Nanobody mutations against a Helicobacter phosphoribosylglycinamide formyltransferase

The surface this nanobody covers is built from several helices and neighboring loops, including a glycine-rich loop and a helix crowded with acidic side chains. It belongs to phosphoribosylglycinamide formyltransferase, an enzyme of purine synthesis, from an unclassified Helicobacter.

Target sequence: MKIINLAILFSGNGGNLENIYKKLNSKEFGDIKINFPIAISSKYGAFGITRCSNIGLNCKILDYKENKINYDEKLINILKSYNIDLVILAGFMRILGDSFCSRFKALNIHPSILPLFKGANAIKESYESYMKIAGVSVHYVSNELDSGELIMQDIIYKIDGESLESFEDRIHALEYEIYPKAILKALNCKI

Starting nanobody sequence: QVQLQESGGGLEQAGDSLRLSCAASGLTSSRYELGWFRQAPGKEREFVAYIDWSIGSAYYTNSVKGRFTISRDNAKNTVYLQMNSLKPEDTAVYYCARVRWNDSQSLNESARYWGQGTQVTVSS

Predicted complex (target, then binder):
């Protein structure tokens, strides 16, 4: 039985954080058992901190505003103490530089069909575009925004007359389905 | 458009119970996330309770844990707040709000499409 240690980084609500934790924590997938020793918030007051407390996930805060200088190095130092095999970004709103990326593999989920609609407004841009489909992408993190090798993508068909709110709900539901599967794929687990 | 209608407020004695309802219209699916917030006189609006539609977990501000229960009826597109063991400090206008996420936003930043509110008054 091989133990795989994952860390989750987040800045906000933590919906994907809680979903991933509940679906994967302490579960066996073939000869692998997945643990989450730590989650790290980049912001005080992020609701994901409350989610961590509720589900029993160890959580530390490394506030970006207070730690702008050498943020990546401080983050690396925390993660080293937990023997982390893979880092999971779940609404983490900082670009991680070369020093981080050379030390850790990390995954990110982006609510668009990459390489389209990079950046913070992806859901709204997808909704307002001419395209008839939208979707989500899970990729390895690089030092460039919303870039890196794609692991998994999935799509929805846009609905004529659908509100932005309903569209957002469908995108988030797709994130919750795909992100755990993409993590398992990155760990070479059979699904 | 999503519209939210709170009901069930009123005047209660400390120790009593009250049930608030939030009926939502304009929904296209049962994947609807709603939260309860409140605003006491002279104070800022604060989070009270939230239920995650996908995961099913309920969350509460510390001052109401063990006393309040959030639940929902997806068939009726309605979210409830059962308020037990009421205290004078629970006196506020209670608002239902649609929550729309970006994972990077706080819950308060994500609350949108507020109802008109319902007054809850708890006398000592």

All structures and binding effects here are computed, and none has been tested by experiment. Residues are numbered sequentially along each chain, without an antibody numbering scheme. Every mutation is in the binder, and each mutant is made from and compared with the baseline, the best design so far.

1. Does Y50F/Y59D/R98H/L107F undermine what the starting design does well? Binder Tyr50 and Leu107 rest on target Phe47, and Arg98 engages target Glu165 and Asp169. Tyr59 hydrogen-bonds to target Glu18 and lies against Phe47, Thr50, Arg51 and Asn54. Yes, predicted binding is severely undermined. No reliable pose emerges, and the loss cannot be assigned to any one mutation.

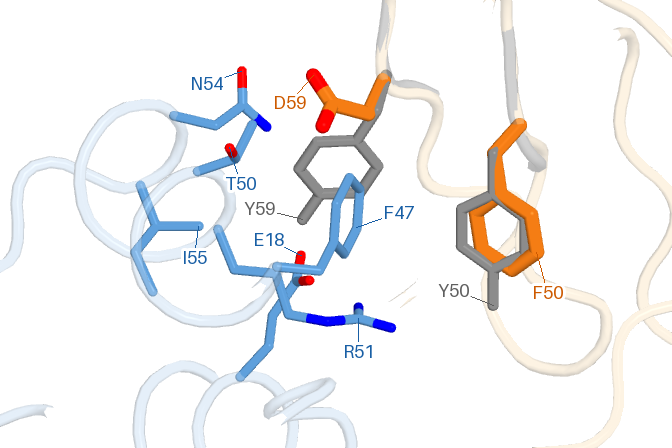
Y59D and Y50F are laid onto the earlier pose, with old side chains gray, new ones orange, and target residues including Glu18, Phe47 and Arg51 blue. In every panel, a dashed line is a polar contact in that particular model; the text goes by what most predictions agree on, which may be fewer bonds.

2. Is I55L/S104A/Q105L predicted to improve on the baseline? In CDR2, Ile55 contacts target Glu18, Asn19, Lys22 and Tyr176; in CDR3, Ser104 grazes target Gly12 and Asn13, and Gln105 has no steady partner. Yes, it is an improvement and becomes the baseline. Leu55 keeps those contacts except Lys22, Ala104 meets target Met93, and Leu105 forms a backbone-to-backbone hydrogen bond with target Asn13. A methyl group plausibly suits methionine better than a hydroxyl does, though no mutation is isolated.

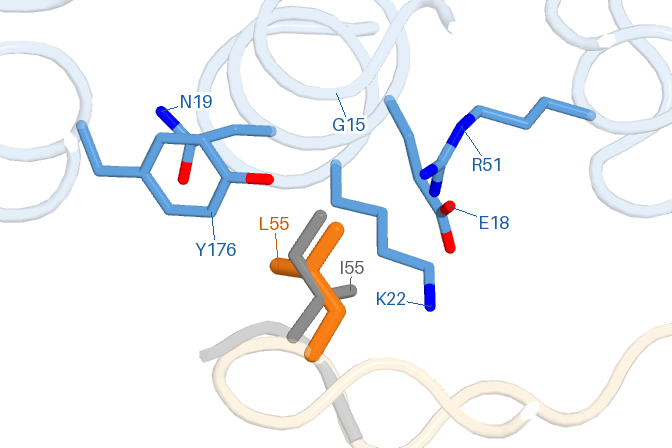
I55L is shown with target Glu18, Asn19, Lys22 and Tyr176.

3. Does S29V/Y59R/R98L make a better or a worse binder? Ser29 in CDR1 brushes target Ser166 and Asp169, Tyr59 holds target Glu18 and the Phe47 helix, and Arg98 forms a salt bridge with target Asp169. The prediction is a far worse binder, with no dependable placement. Losing the aromatic ring or the charge pair could each contribute.

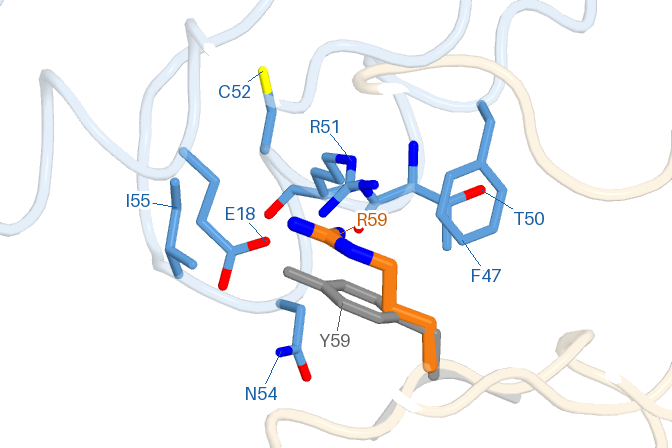
Y59R is overlaid on the earlier pose near target Glu18, Phe47 and Arg51.

4. Does R31T/W101Y leave binding better or worse than the baseline? Arg31 touches target Asp169 and hydrogen-bonds to its backbone, while Trp101 in CDR3 lies against target Gly15, His172 and Tyr176. Neither: computed binding is about equal, and the baseline stays. Thr31 keeps the backbone bond and touches target Ala173, Tyr101 contacts target His172 and hydrogen-bonds to Tyr176, and binder Tyr50 gains a bond to target Arg51. The replacements appear to do much the same jobs.

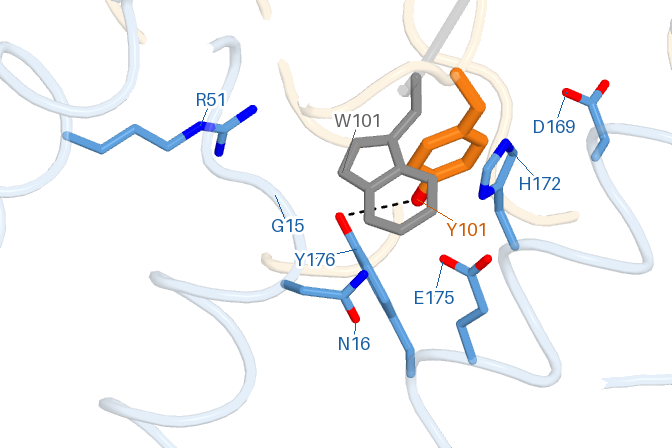
W101Y is shown with target Gly15, His172 and Tyr176.

5. Would A111V, at a CDR3 alanine with no lasting target contact, be a gain or a loss? Neither one is predicted, so the mutation is not kept. Valine also finds no partner, which probably explains why its extra bulk matters little.

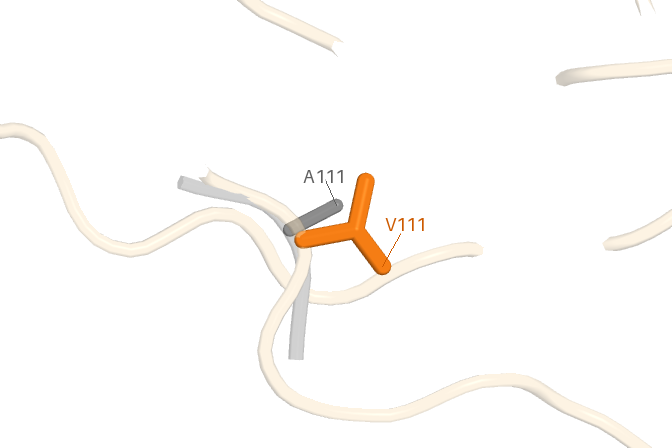
A111V is shown with no target residue close enough to draw.

6. How does A58I/V99I/W101Y/R112D alter the interaction? Ala58 grazes target Asn54, Val99 has no steady partner, Trp101 rests on target Gly15, His172 and Tyr176, and Arg112 pairs with target Glu165. The modeled interaction is enhanced, and all four mutations carry forward. Tyr101 stays against target His172 and Tyr176 and hydrogen-bonds to Asn16 and Glu175; the other new residues make no steady contact. Binder Arg100 replaces Arg98 as the partner of target Asp169, and target Glu165 gains binder Thr28 while losing Tyr113. The tyrosine hydroxyl may help, but W101Y also appears in the neutral mutant 4, so the credit belongs to the combination.

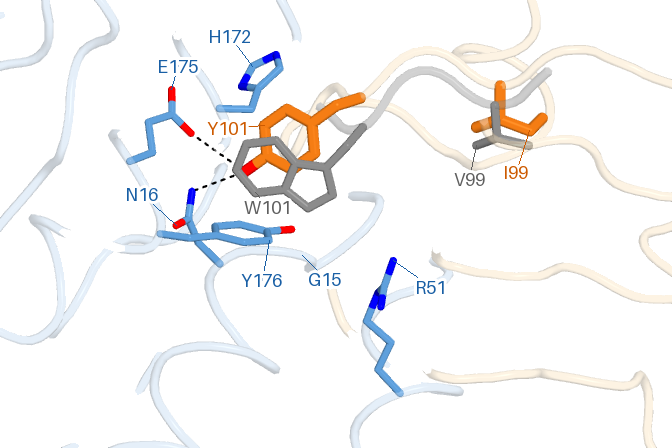
W101Y and V99I are shown with target Asn16, His172, Glu175 and Tyr176.

7. Does R98N/Y101I/S106T undermine the baseline? Arg98 now pairs with target Glu165, Tyr101 engages target Asn16, His172, Glu175 and Tyr176, and Ser106 skims target Gly12. Yes, predicted binding is weaker. Asn98 has no steady partner, Ile101 touches target Asn13 instead, and Thr106 makes only glancing contact. New backbone bonds from CDR3 to target Gly12 and Asn13 apparently cannot make up for the lost ring, hydroxyl and salt bridge.

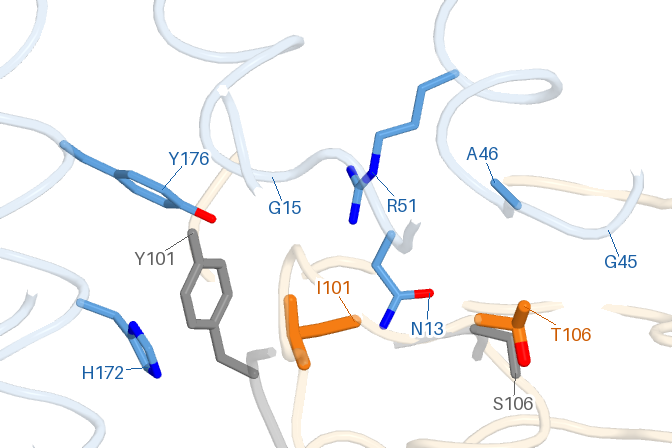
Y101I and S106T are shown with target Asn13, Gly45, His172 and Tyr176.

8. Is Y59R alone expected to improve on the baseline, where this CDR2 tyrosine bonds to target Glu18 and covers Phe47, Thr50, Arg51 and Asn54? No, it is a large predicted step backward, leaving no trustworthy pose. This single change shows that the position matters. The likely cause is the loss of a ring that fits the helix while presenting a hydroxyl to Glu18, perhaps worsened by a positive charge near target Arg51.

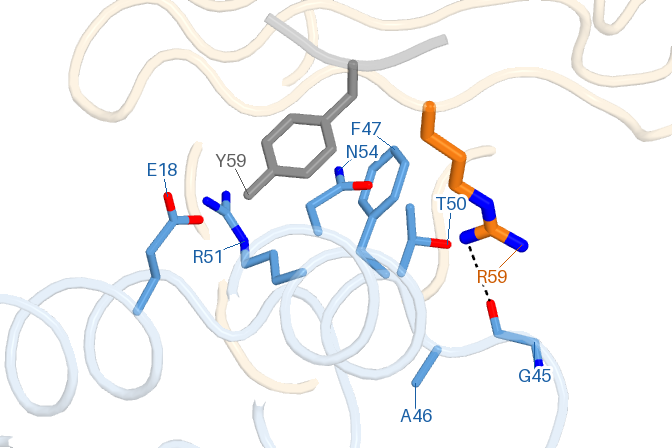
Y59R is shown with target Glu18, Phe47, Thr50, Arg51 and Asn54.

9. Does W53V, replacing a CDR2 tryptophan with no steady target contact, make a better or a worse binder? It makes a better one in the prediction and joins the baseline. Val53 has no steady partner either, so the contacts do not explain the gain.

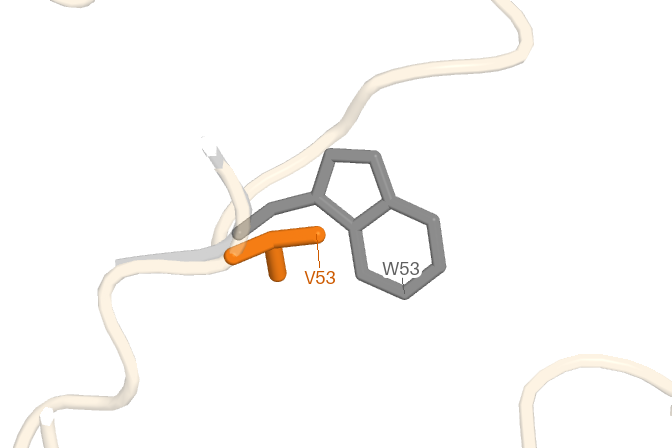
W53V is shown with no target residue within drawing distance.

10. Does I58L/Y59R leave binding better or worse? Ile58 only brushes target Asn54, while Tyr59 spans target Glu18 and the Phe47 helix. Computed binding is much worse, and the binder cannot be placed reliably. Since Y59R does this alone, it is probably enough to account for the result.

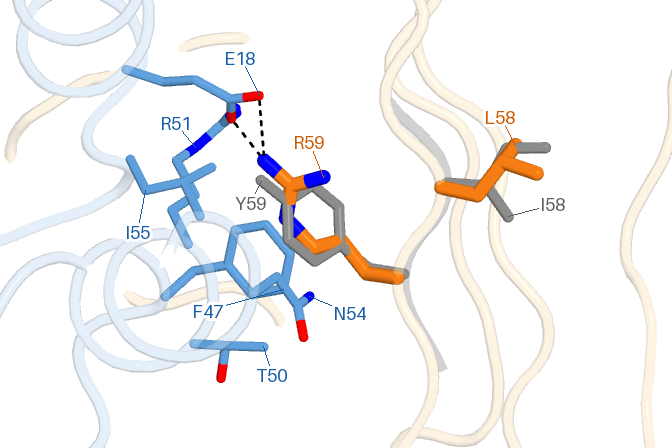
Y59R and I58L are shown with target Glu18, Phe47 and Asn54.

11. Would R100E be a gain or a loss, given that Arg100 in CDR3 touches target Glu165 and forms salt bridges with Glu168 and Asp169? It is a large predicted loss. Glu100 sits against the like-charged target Glu168, while binder Thr28 loses its bond to target Ser163 and Ser29 its contact with target Glu165. Attraction to the acidic helix likely turns into repulsion, disturbing CDR1 as well.

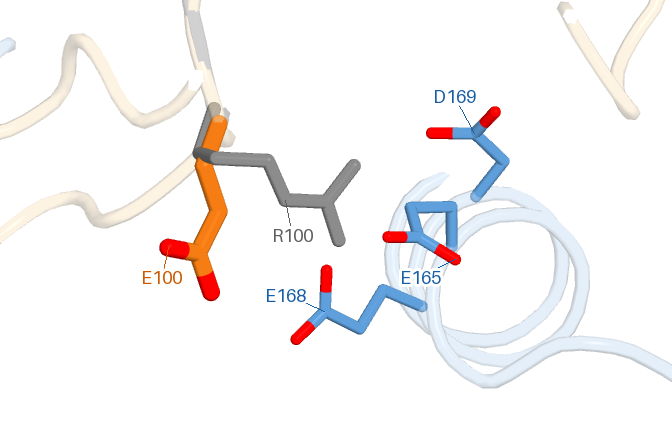
R100E is shown with target Glu165, Glu168 and Asp169.

12. How does S106G/N108E alter the interaction, when neither CDR3 residue has a steady target partner in this baseline? The computed interaction is enhanced, and both mutations are kept. Gly106 and Glu108 also lack steady partners. An effect on loop shape is possible, but the contacts offer no explanation.

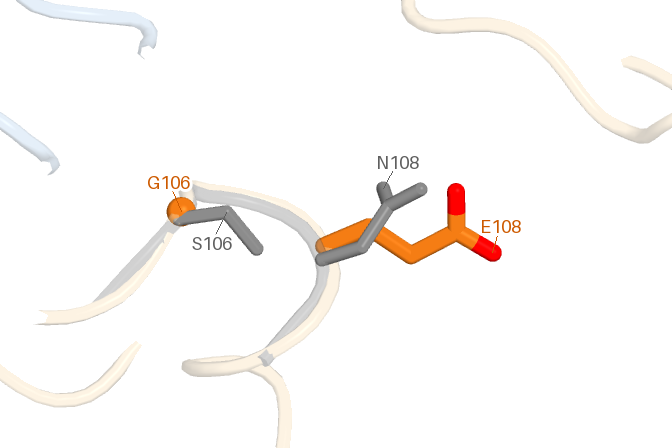
S106G and N108E are shown with no target residue near enough to draw.

13. Does R31T/Y50L/I58V/Y101E undermine the baseline? Arg31 touches target Asp169, Tyr50 rests on target Phe47, Ile58 grazes target Asn54, and Tyr101 engages target Asn16, His172, Glu175 and Tyr176. Yes, modeled binding suffers. The first three positions keep their partners, while Glu101 retains target His172 but trades the rest for bonds to Asn13 and the Gly15 backbone. CDR1 contacts shift, and binder Glu33 pairs with target Arg51. Losing the ring at 101 is a plausible cause, as in mutant 7, though neither mutant isolates it.

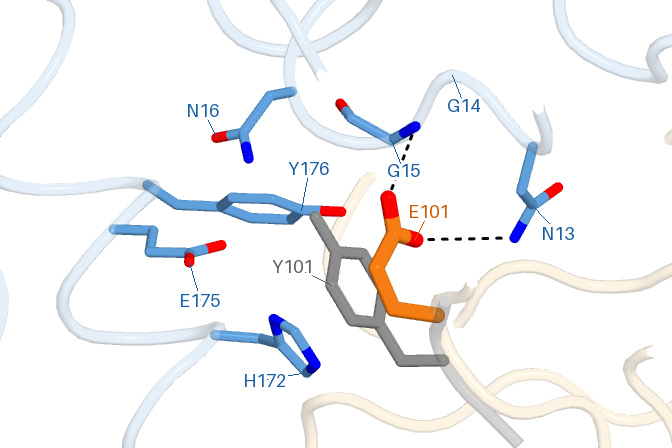
Y101E is shown with target Asn13, Gly15, His172 and Glu175.

14. Is L55Y/Y59H/N102A predicted to be an improvement? Leu55 nestles among target Gly15, Glu18, Asn19 and Tyr176 with a backbone bond to Lys22, Tyr59 holds target Glu18 and the Phe47 helix, and Asn102 skims target Asn13. No, it is a major step backward, with no credible modeled pose. Histidine may be too short to do tyrosine's job at 59, and tyrosine may crowd position 55.

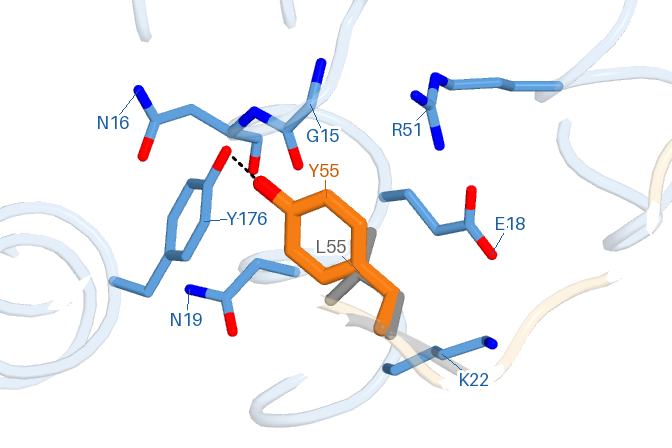
L55Y is shown with target Gly15, Glu18, Asn19 and Tyr176.

15. Does S54M/L55T make a better or a worse binder? Both original residues touch target Tyr176, and Leu55 also reaches target Gly15, Glu18, Asn19 and Lys22. A worse binder is predicted. Met54 contacts target Ala173 and Tyr176, but Thr55 keeps only target Glu18, now with a hydrogen bond. The smaller, polar threonine probably fills this space less well, although methionine may share the blame.

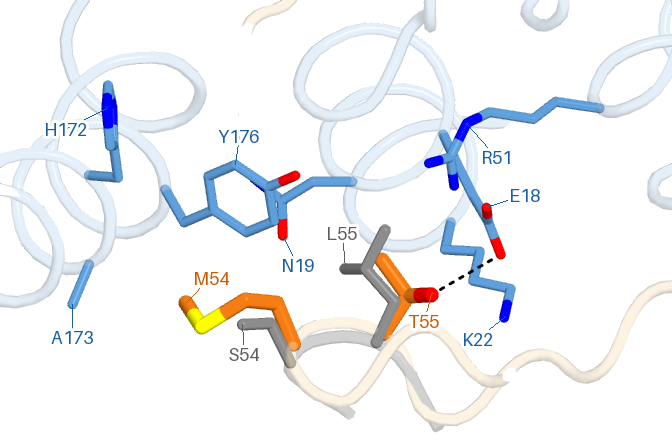
L55T and S54M are shown with target Glu18, Ala173 and Tyr176.

16. Does T28Y/S57L/R98L/A104V leave binding better or worse? Thr28 hydrogen-bonds to target Ser163 and Glu165, and Ser57 to target Glu18 and Lys22; Arg98 pairs with target Glu165, and Ala104 meets target Met93. Expected binding is far worse, and the pose is uncertain. Lost polar bonds and added bulk at three small residues are both possible causes.

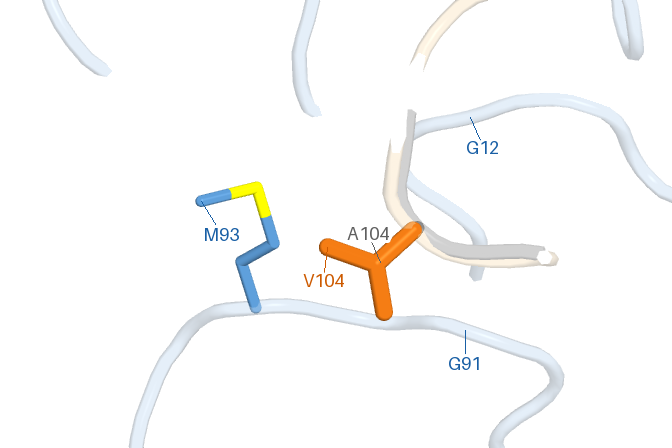
A104V is shown with target Gly12, Gly91 and Met93.

17. Would T28W/S57G/Y59R be a gain or a loss? Thr28 bonds to target Ser163 and Glu165, Ser57 to target Glu18 and Lys22, and Tyr59 to target Glu18 while covering the Phe47 helix. It is a heavy computed loss, without a settled pose. Y59R could explain this by itself, so little can be inferred about the other two mutations.

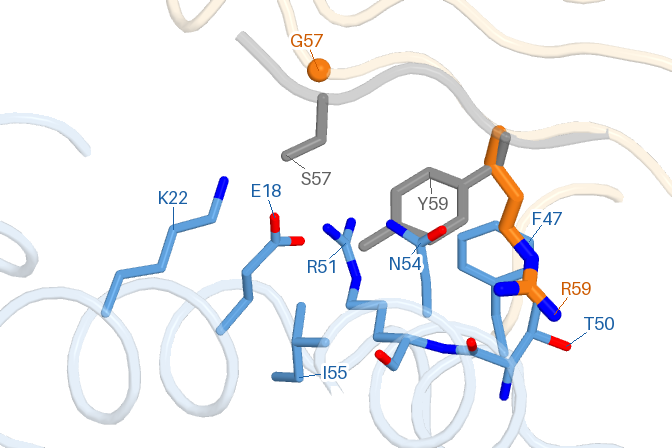
Y59R and S57G are laid onto the earlier pose beside target Glu18, Lys22 and Phe47.

18. How does Y50R/S57K/D103I alter the interaction? Tyr50 lies on target Phe47, Ser57 bonds to target Glu18 and Lys22, and Asp103 in CDR3 hydrogen-bonds to target Asn13, Gly15 and Asn16. The predicted interaction is greatly diminished, and no reliable complex emerges. The new positive charges may be repelled by target Lys22 and Arg51, and an isoleucine side chain cannot accept hydrogen bonds as aspartate does, but these effects cannot be separated.

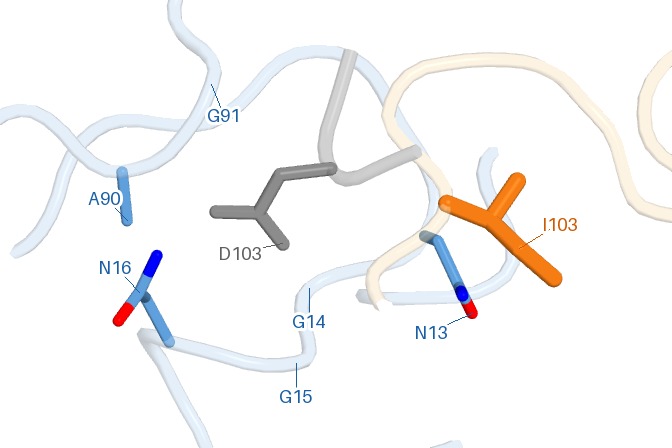
D103I is overlaid on the earlier pose near target Asn13, Gly15 and Asn16.

The best design overall is mutant 12, which carries W53V/I55L/A58I/V99I/W101Y/S104A/Q105L/S106G/N108E/R112D relative to the start. It is predicted to bind far better than the starting nanobody, and its interface is modeled with confidence.

Final sequence: QVQLQESGGGLEQAGDSLRLSCAASGLTSSRYELGWFRQAPGKEREFVAYIDVSLGSIYYTNSVKGRFTISRDNAKNTVYLQMNSLKPEDTAVYYCARIRYNDALGLEESADYWGQGTQVTVSS

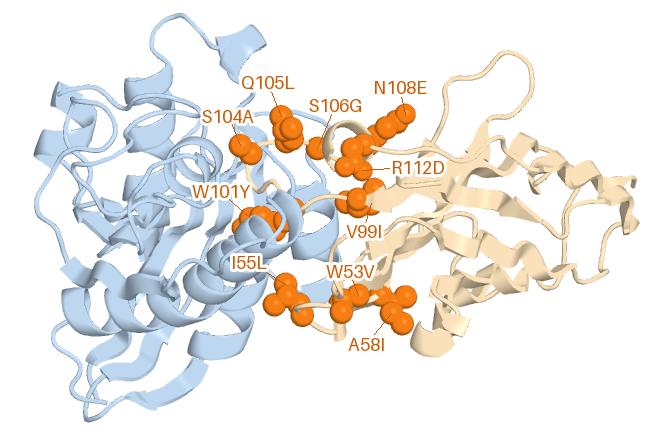
The whole final complex shows the target in pale blue and the binder in pale orange, with side chains that differ from the start as orange spheres.

The predictions most clearly favor keeping binder Tyr59 and Arg100, since a single mutation at either is very costly. Tyr59 supplies a ring for the target's Phe47 helix and a hydroxyl for Glu18. Arg100 supplies positive charge to the acidic helix, pairing with target Glu168 in the final model, while Arg98 pairs with target Glu165.

On the less direct evidence of combined mutations, the predictions favor leucine at binder position 55, between target Asn19 and Tyr176, and an aromatic residue at 101, where tyrosine can also bond to target Asn16 and Glu175. The favored design uses the short polar residues Thr28, Ser57 and Asp103 for hydrogen bonds, Ala104 against target Met93, and the Leu105 backbone against target Asn13. Binder Tyr50, Leu107 and framework Phe47 gather around the target's own Phe47.

The predictions argue against an acid at binder position 100 and against replacing Tyr59, and more tentatively against a nonaromatic residue at 101 or an uncharged one at 98. Positions without steady target contact still deserve attention, since W53V and S106G/N108E both improve computed binding.